# Mutating a nanobody against a Bacteroides fragilis lipoprotein

The target is a BF3164 family lipoprotein from Bacteroides fragilis, possibly a single domain of the full protein. The binder is a 116-residue nanobody (VHH).

Target sequence: MNRVYAYSDSIFYGSGTFESGLIAKCNQKEILNQYLPFPHTEQAVNRDVNYLLFQGDLIMKPDKKRFAYLAYECDLLSIQKVVNDTCLESVVHLNTYTPVFENQSINEVSSVDVSADSPKGFLRGVATEKYIYALYSGQIGKNKPIANEVYVFDWEGRAVKKVILDRWGVCISVDSNDERLCLMTKETDGGEERYHYYCYQLN

Starting nanobody: EVQLQASGGGLVQAGGSLRLSCAASRSIFDFFESGWYRQAPGKQRELVASIEVDDDINYPDSVKGRFAISRDNAENTVYLQMNSLKPEDTAVYYCNTELLRPAEFWGQGTQVTVSS

A model of the two together, with the target as the first chain:
């Protein structure tokens, strides 16, 4: 699901399928600007395949002055700063690999097969005024959509700590004072999904 | 991109000491974890010491109390102080740093030889 944030009554920032960037500034009618260009790939790919490869989680800082972007299929992490009222300027860019994939597009139908040998990136990010908490996989293989590692960054992109949880989950939350992290786990039984929460003290 | 330079190895008699150094080409605050590993002939590489960005330190029982990992932020260097060395500590020692798994970087090895 694409994330959209209301920055003001008239300005929104979001992630989605855009022509030249992973983040767009828009109003109620149109895209005004795009930010965070697609990483380079050895194979030339179209816009839709670029999105499938580099889609991610967009997180607004509570004070609205910064955004973090966390890609699902690789270790792309970007921190954007709001400048000149409503423009974004990249202040942190981490990306050490791109997805291993085969372009499966046929005619006008865009498709991509991301290899099981391609390490998965981030599942979910949440943030407070101090920190960005990133639930991160880094694993290859079938069970890519769960993780037990939370990488913590400050808003200048500096490493703060790594939290190894005793359970694998799909989503996290953190309270506003950086004291408690909760992990949501998912269990499928007979076609029905069940969710459980496990909470951890951070201090 | 990230380069690690390990040094400080050599030949030492049992009971002696050595200090290994691992100088990084960029700030060690960029990494969540740094560590030292060793590999003796015919054996698998094993962890010797690790230090996390928040100063959480880990040693295996085989070296605990004899080895100490530390870092100097101003010098972008991670150290391994090895005391009370034994012949079974003879190995090639490697340093590494980890950004986000699997993005990790390794130095070239430095030989430590402990004579009886």

Numbering runs sequentially along each chain, without an antibody scheme. All structures and binding effects described here come from computation, not experiment.

The target's site combines strand residues, including L94, Y136, E149, Y151, F153 and V160 to K162, with loop residues such as T96, F122, G138, R158 and A159. It offers both hydrophobic surface and charged groups. The nanobody meets it with all three of its binding loops, CDR1, CDR2 and CDR3.

Each variant is built on the reference, the best design up to that point, and compared with it.

## R101Y

R101Y, in CDR3, is predicted to bind far worse. The starting arginine forms a salt bridge with the target's E149 and hydrogen bonds with its Y136, Y151 and S137. With tyrosine, the complex cannot be modelled reliably, so there are no new contacts to interpret. A rigid, neutral ring probably substitutes poorly for a flexible cation beside a carboxylate.

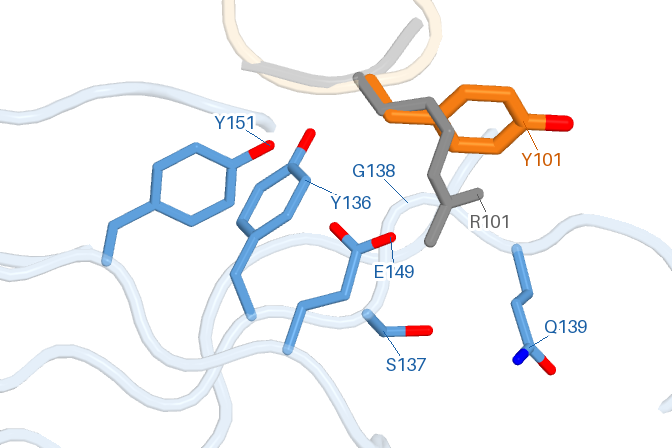
R101Y near the target's Y136, E149 and Y151, with the old side chain gray, the new one orange and target residues blue. Here and below, any dashes link polar atoms that lie close in one sampled model; the text goes by what most predictions agree on, which may be fewer bonds.

## D30Y

Computed binding goes up with D30Y, in CDR1. The aspartate only grazes the target's A159, whereas tyrosine rests against its R158. Aromatic rings pair well with arginine side chains, which may explain the gain. Elsewhere, the nanobody's F29 reaches the target's H93 and its R101 reaches G138, while its L99 leaves L94. This variant becomes the reference.

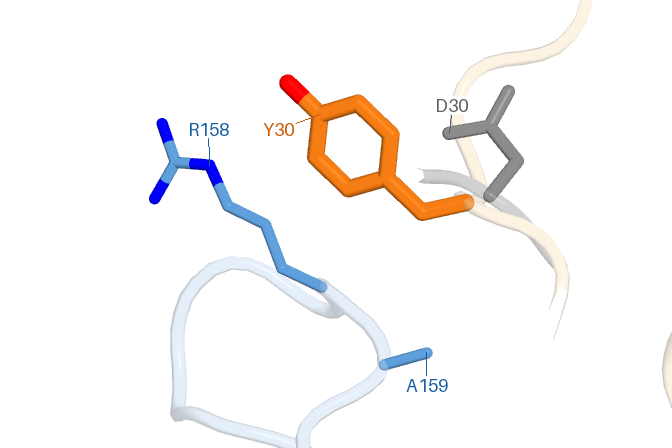
D30Y beside the target's R158 and A159.

## R101Q

R101Q is predicted to weaken binding. Glutamine keeps the backbone hydrogen bond to the target's Y136 but loses the E149 salt bridge and the interactions with S137, G138 and Y151. CDR1 contacts also shift. Since both neutral replacements fare worse than arginine, positive charge seems to matter here. The reference keeps R101.

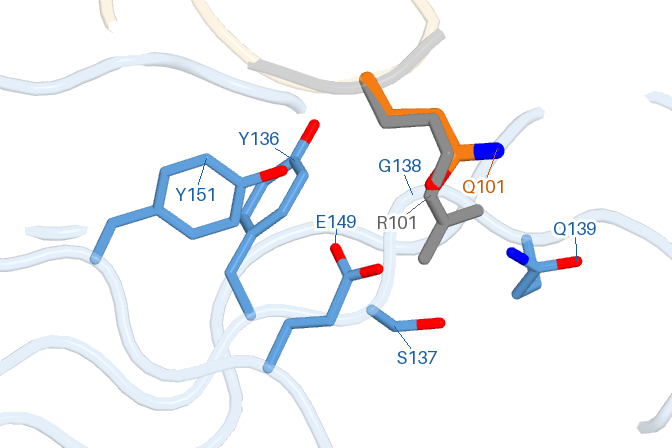
R101Q with the target's Y136, S137, G138, E149 and Y151.

## V53L

V53L, in CDR2, is predicted to impair binding. Both side chains touch the target's A159 and K161, so local contacts do not explain the result. Farther away, the nanobody's F29 loses the target's H93 and L94, and its R101 loses a hydrogen bond to G138. The larger leucine may nudge the nanobody out of position. Valine stays.

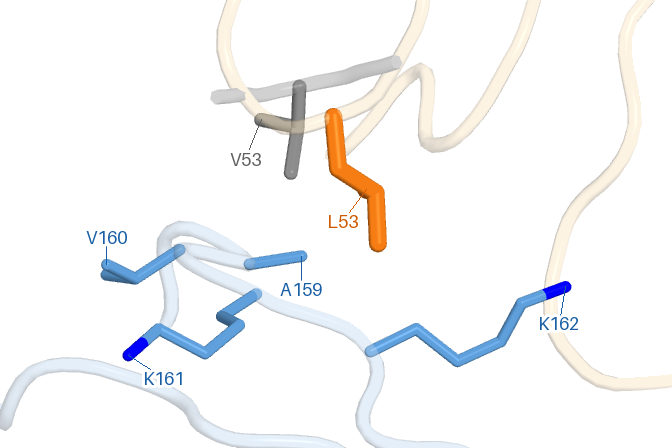
V53L beside the target's A159 to K162.

## L100R + P102E

Computed binding drops steeply with L100R + P102E, both in CDR3. In the reference, L100 nestles among the target's F122, Y136 and Y151, and P102 touches its P119. The variant yields no trustworthy model of the complex. Burying a charge among aromatic rings could be costly, as could losing proline's restraint on the loop, but the two effects cannot be separated. Neither mutation is kept.

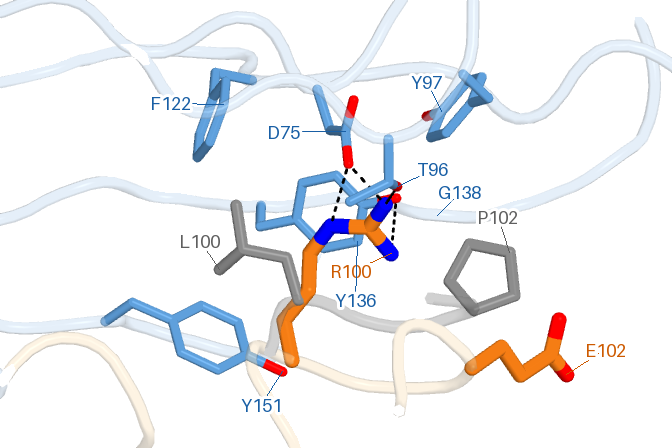
L100R + P102E with target residues including Y97, F122, Y136 and Y151.

## L99W

L99W, in CDR3, is predicted to strengthen binding. Leucine makes only glancing contact with the target's T96 and Y151. Tryptophan spreads across its D75, L77, L94 and T96, so the broad indole ring appears to cover a largely nonpolar patch that leucine leaves unused.

CDR1 moves too. The nanobody's F29 trades the target's V92, H93 and L94 for R158 and a backbone hydrogen bond with A159, and its Y30 gains G157. The reference now carries D30Y + L99W.

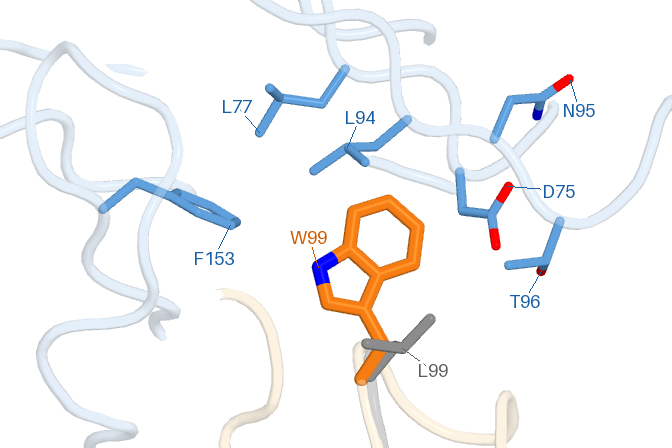
L99W with the target's D75, L77, L94 and T96.

## F29S + R101K

The pair F29S + R101K, in CDR1 and CDR3, is predicted to bind better. Serine preserves phenylalanine's contact with the target's R158 and its backbone hydrogen bond with A159, an interaction that needs no ring. Lysine retains the salt bridge with the target's E149, the backbone bond to Y136 and the contact with G138, but gives up hydrogen bonds to S137, G138 and Y151.

These contacts do not account for the gain, and neither mutation can be credited alone. The result does fit the idea that charge matters at position 101. Both mutations join the reference.

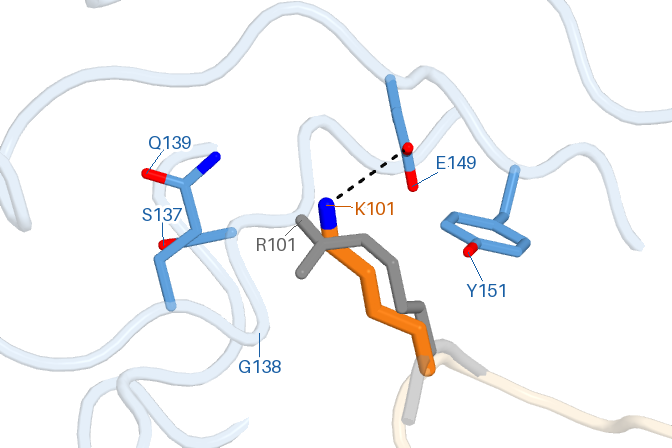
R101K with the target's S137, G138, E149 and Y151.

## F32T

With F32T, in CDR1, computed binding falls sharply. Phenylalanine lies against the target's Y151, V152, F153, A159, K161 and K162, where it can meet aromatic rings and the hydrocarbon stems of lysines. Threonine reaches only Y151. Being smaller and more polar, it probably leaves this space unfilled. F32 is retained.

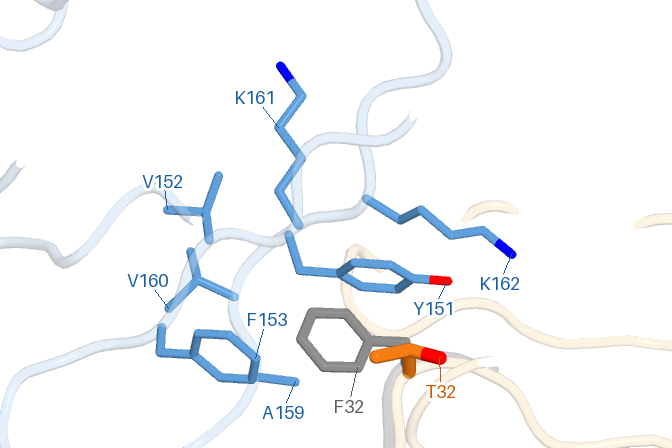
F32T among the target's Y151 to F153 and A159 to K162.

## V53D

V53D is predicted to weaken binding greatly. Valine touches the target's A159, V160 and K161. Aspartate loses V160 but adds a hydrogen bond to the K161 backbone. Nearby lysines might seem to invite an acid, yet no salt bridge appears, and the new bond probably cannot repay the cost of stripping water from a carboxylate. The reference is unchanged.

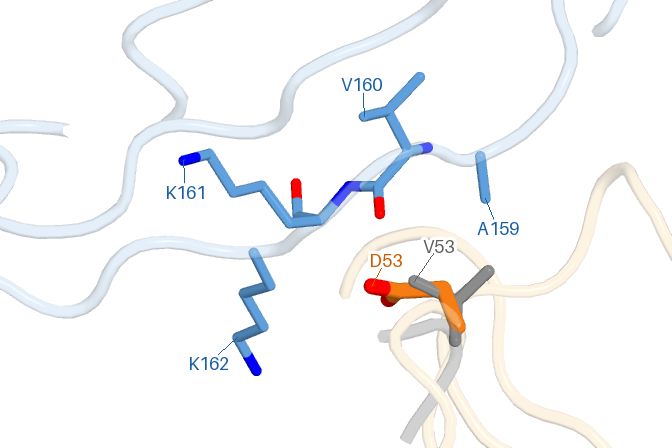
V53D next to the target's A159, V160, K161 and K162.

## Y30F

Y30F leaves computed binding about the same. Phenylalanine keeps tyrosine's contacts with the target's G157 and R158 and adds V92 and L94. The ring therefore seems to be the useful part, with the hydroxyl dispensable. The extra contacts bring no clear benefit, and Y30 stays.

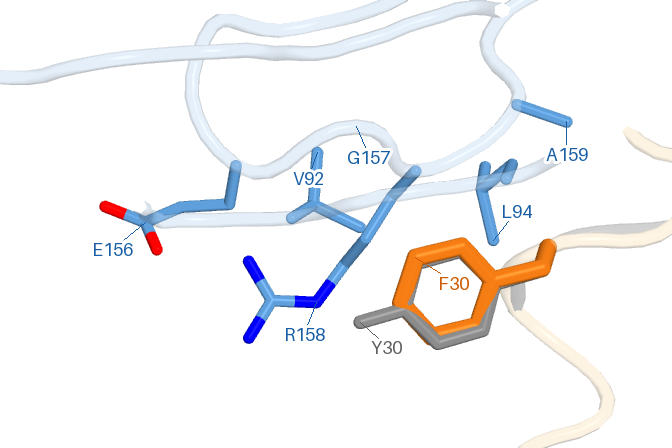
Y30F with the target's V92, L94, G157 and R158.

## Y30F + L100M

Y30F + L100M is predicted to bind about as well as the reference. F30 makes the same contacts as in the previous variant, and methionine matches leucine against the target's F122, Y136, Y151 and F153. Because Y30F alone has little effect, L100M also appears tolerated, as expected for a hydrophobic side chain of similar size. Neither is carried forward.

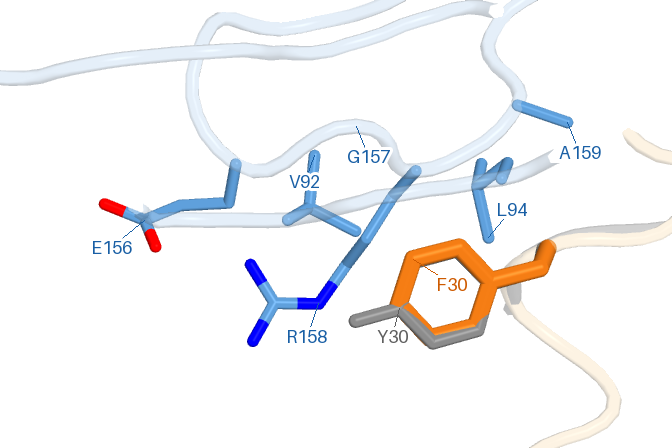
Y30F near the target's V92, L94 and E156 to A159.

## F32V

F32V is predicted to impair binding severely. Like threonine, valine touches the target's Y151 but loses V152, F153, A159, K161 and K162. Valine resembles threonine in shape while being nonpolar, so the comparison suggests that hydrophobicity alone is insufficient: the position needs phenylalanine's size and reach. The reference keeps F32.

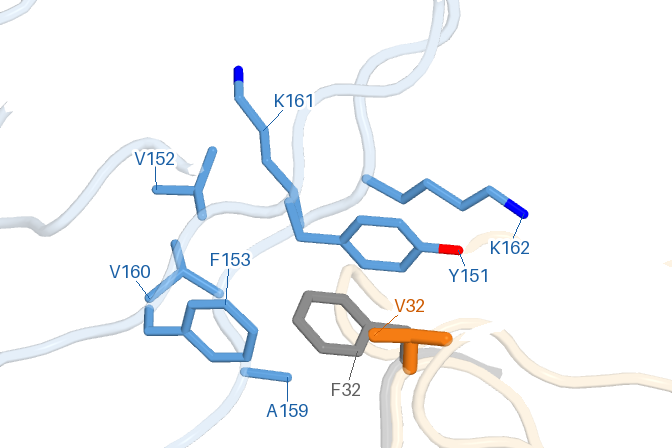
F32V with the target's Y151, V152, F153, A159, K161 and K162.

## V53F + K101Q

Computed binding goes down a long way with V53F + K101Q. Phenylalanine touches the same target residues as valine: A159, V160 and K161. Glutamine makes backbone hydrogen bonds to the target's Y136 and Y151 but loses G138 and the E149 salt bridge. The nanobody's Y30 also parts from the target's R158, and its F32 from V152. Earlier variants make both added bulk at 53 and lost charge at 101 plausible causes, though their shares are unknown. Both mutations are dropped.

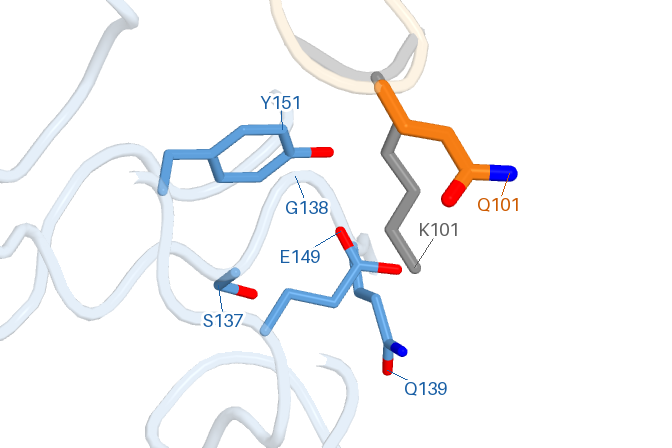
K101Q near the target's G138, E149 and Y151.

## Y30K

Y30K is predicted to bind much worse. Tyrosine's contacts with the target's G157 and R158 disappear, and lysine merely brushes its L94 and A159. The nanobody's neighboring S29 loses R158 as well. Removing the ring probably costs packing, and the new positive charge may be repelled by that arginine. Tyrosine remains.

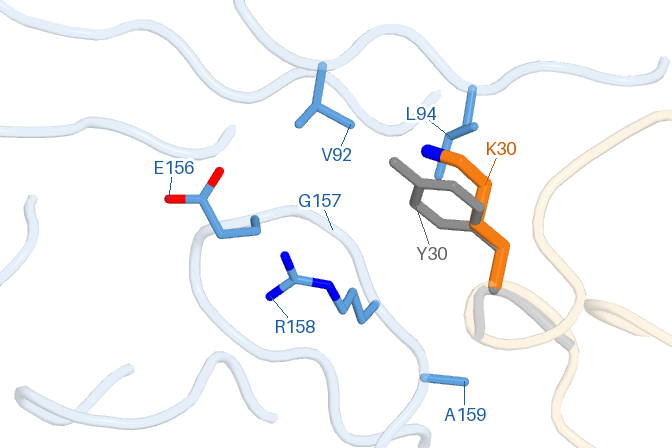
Y30K with the target's L94, G157, R158 and A159.

## L100Q

L100Q brings a large fall in computed binding. Glutamine still touches the target's F122, Y136 and Y151, but loses leucine's contact with F153. Methionine is similar in length and is tolerated, so polarity is the likely problem: the amide sits among aromatic rings with no apparent hydrogen-bond partner. The reference keeps L100.

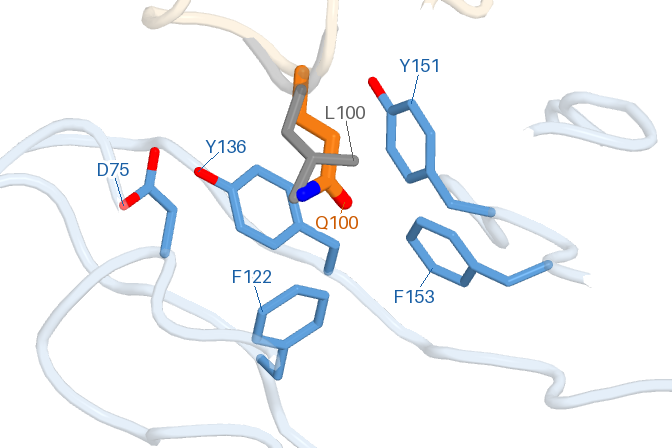
L100Q among the target's F122, Y136, Y151 and F153.

## The resulting design

The best design overall carries F29S + D30Y + L99W + R101K. It is predicted to bind far better than the starting nanobody, and its interface is modelled with confidence.

Final nanobody: EVQLQASGGGLVQAGGSLRLSCAASRSISYFFESGWYRQAPGKQRELVASIEVDDDINYPDSVKGRFAISRDNAENTVYLQMNSLKPEDTAVYYCNTEWLKPAEFWGQGTQVTVSS

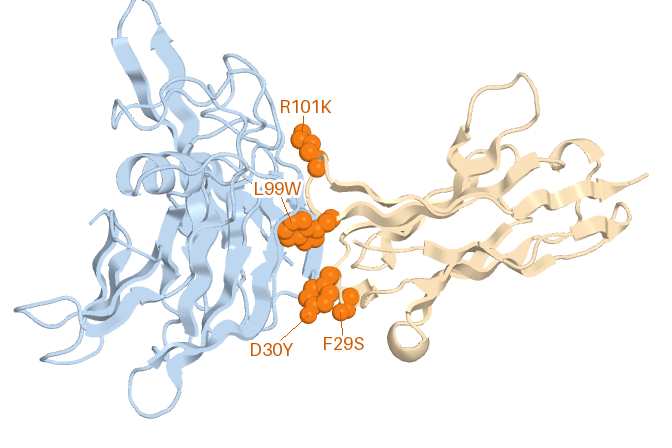
The final complex, with the target pale blue, the nanobody pale orange and the side chains that differ from the start as orange spheres.

## What this target wants from a binder

The predictions favor a mostly hydrophobic interface. Nanobody position 32 does best with phenylalanine, reaching across the target's Y151 to F153, A159, K161 and K162. Position 100 suits leucine or methionine among the target's aromatic rings, and position 99 benefits from tryptophan over its L77 and L94. Position 30 favors tyrosine or phenylalanine against the target's R158, while position 53 prefers a compact valine.

Among the polar interactions, the predictions favor lysine or arginine at nanobody position 101, paired with the target's E149. Serine suffices at 29, at least alongside K101, and keeps the backbone bond to the target's A159.

They argue against small side chains at 32, polar ones at 100, lysine or aspartate at 30, extra bulk or an acid at 53, and loss of the positive charge at 101.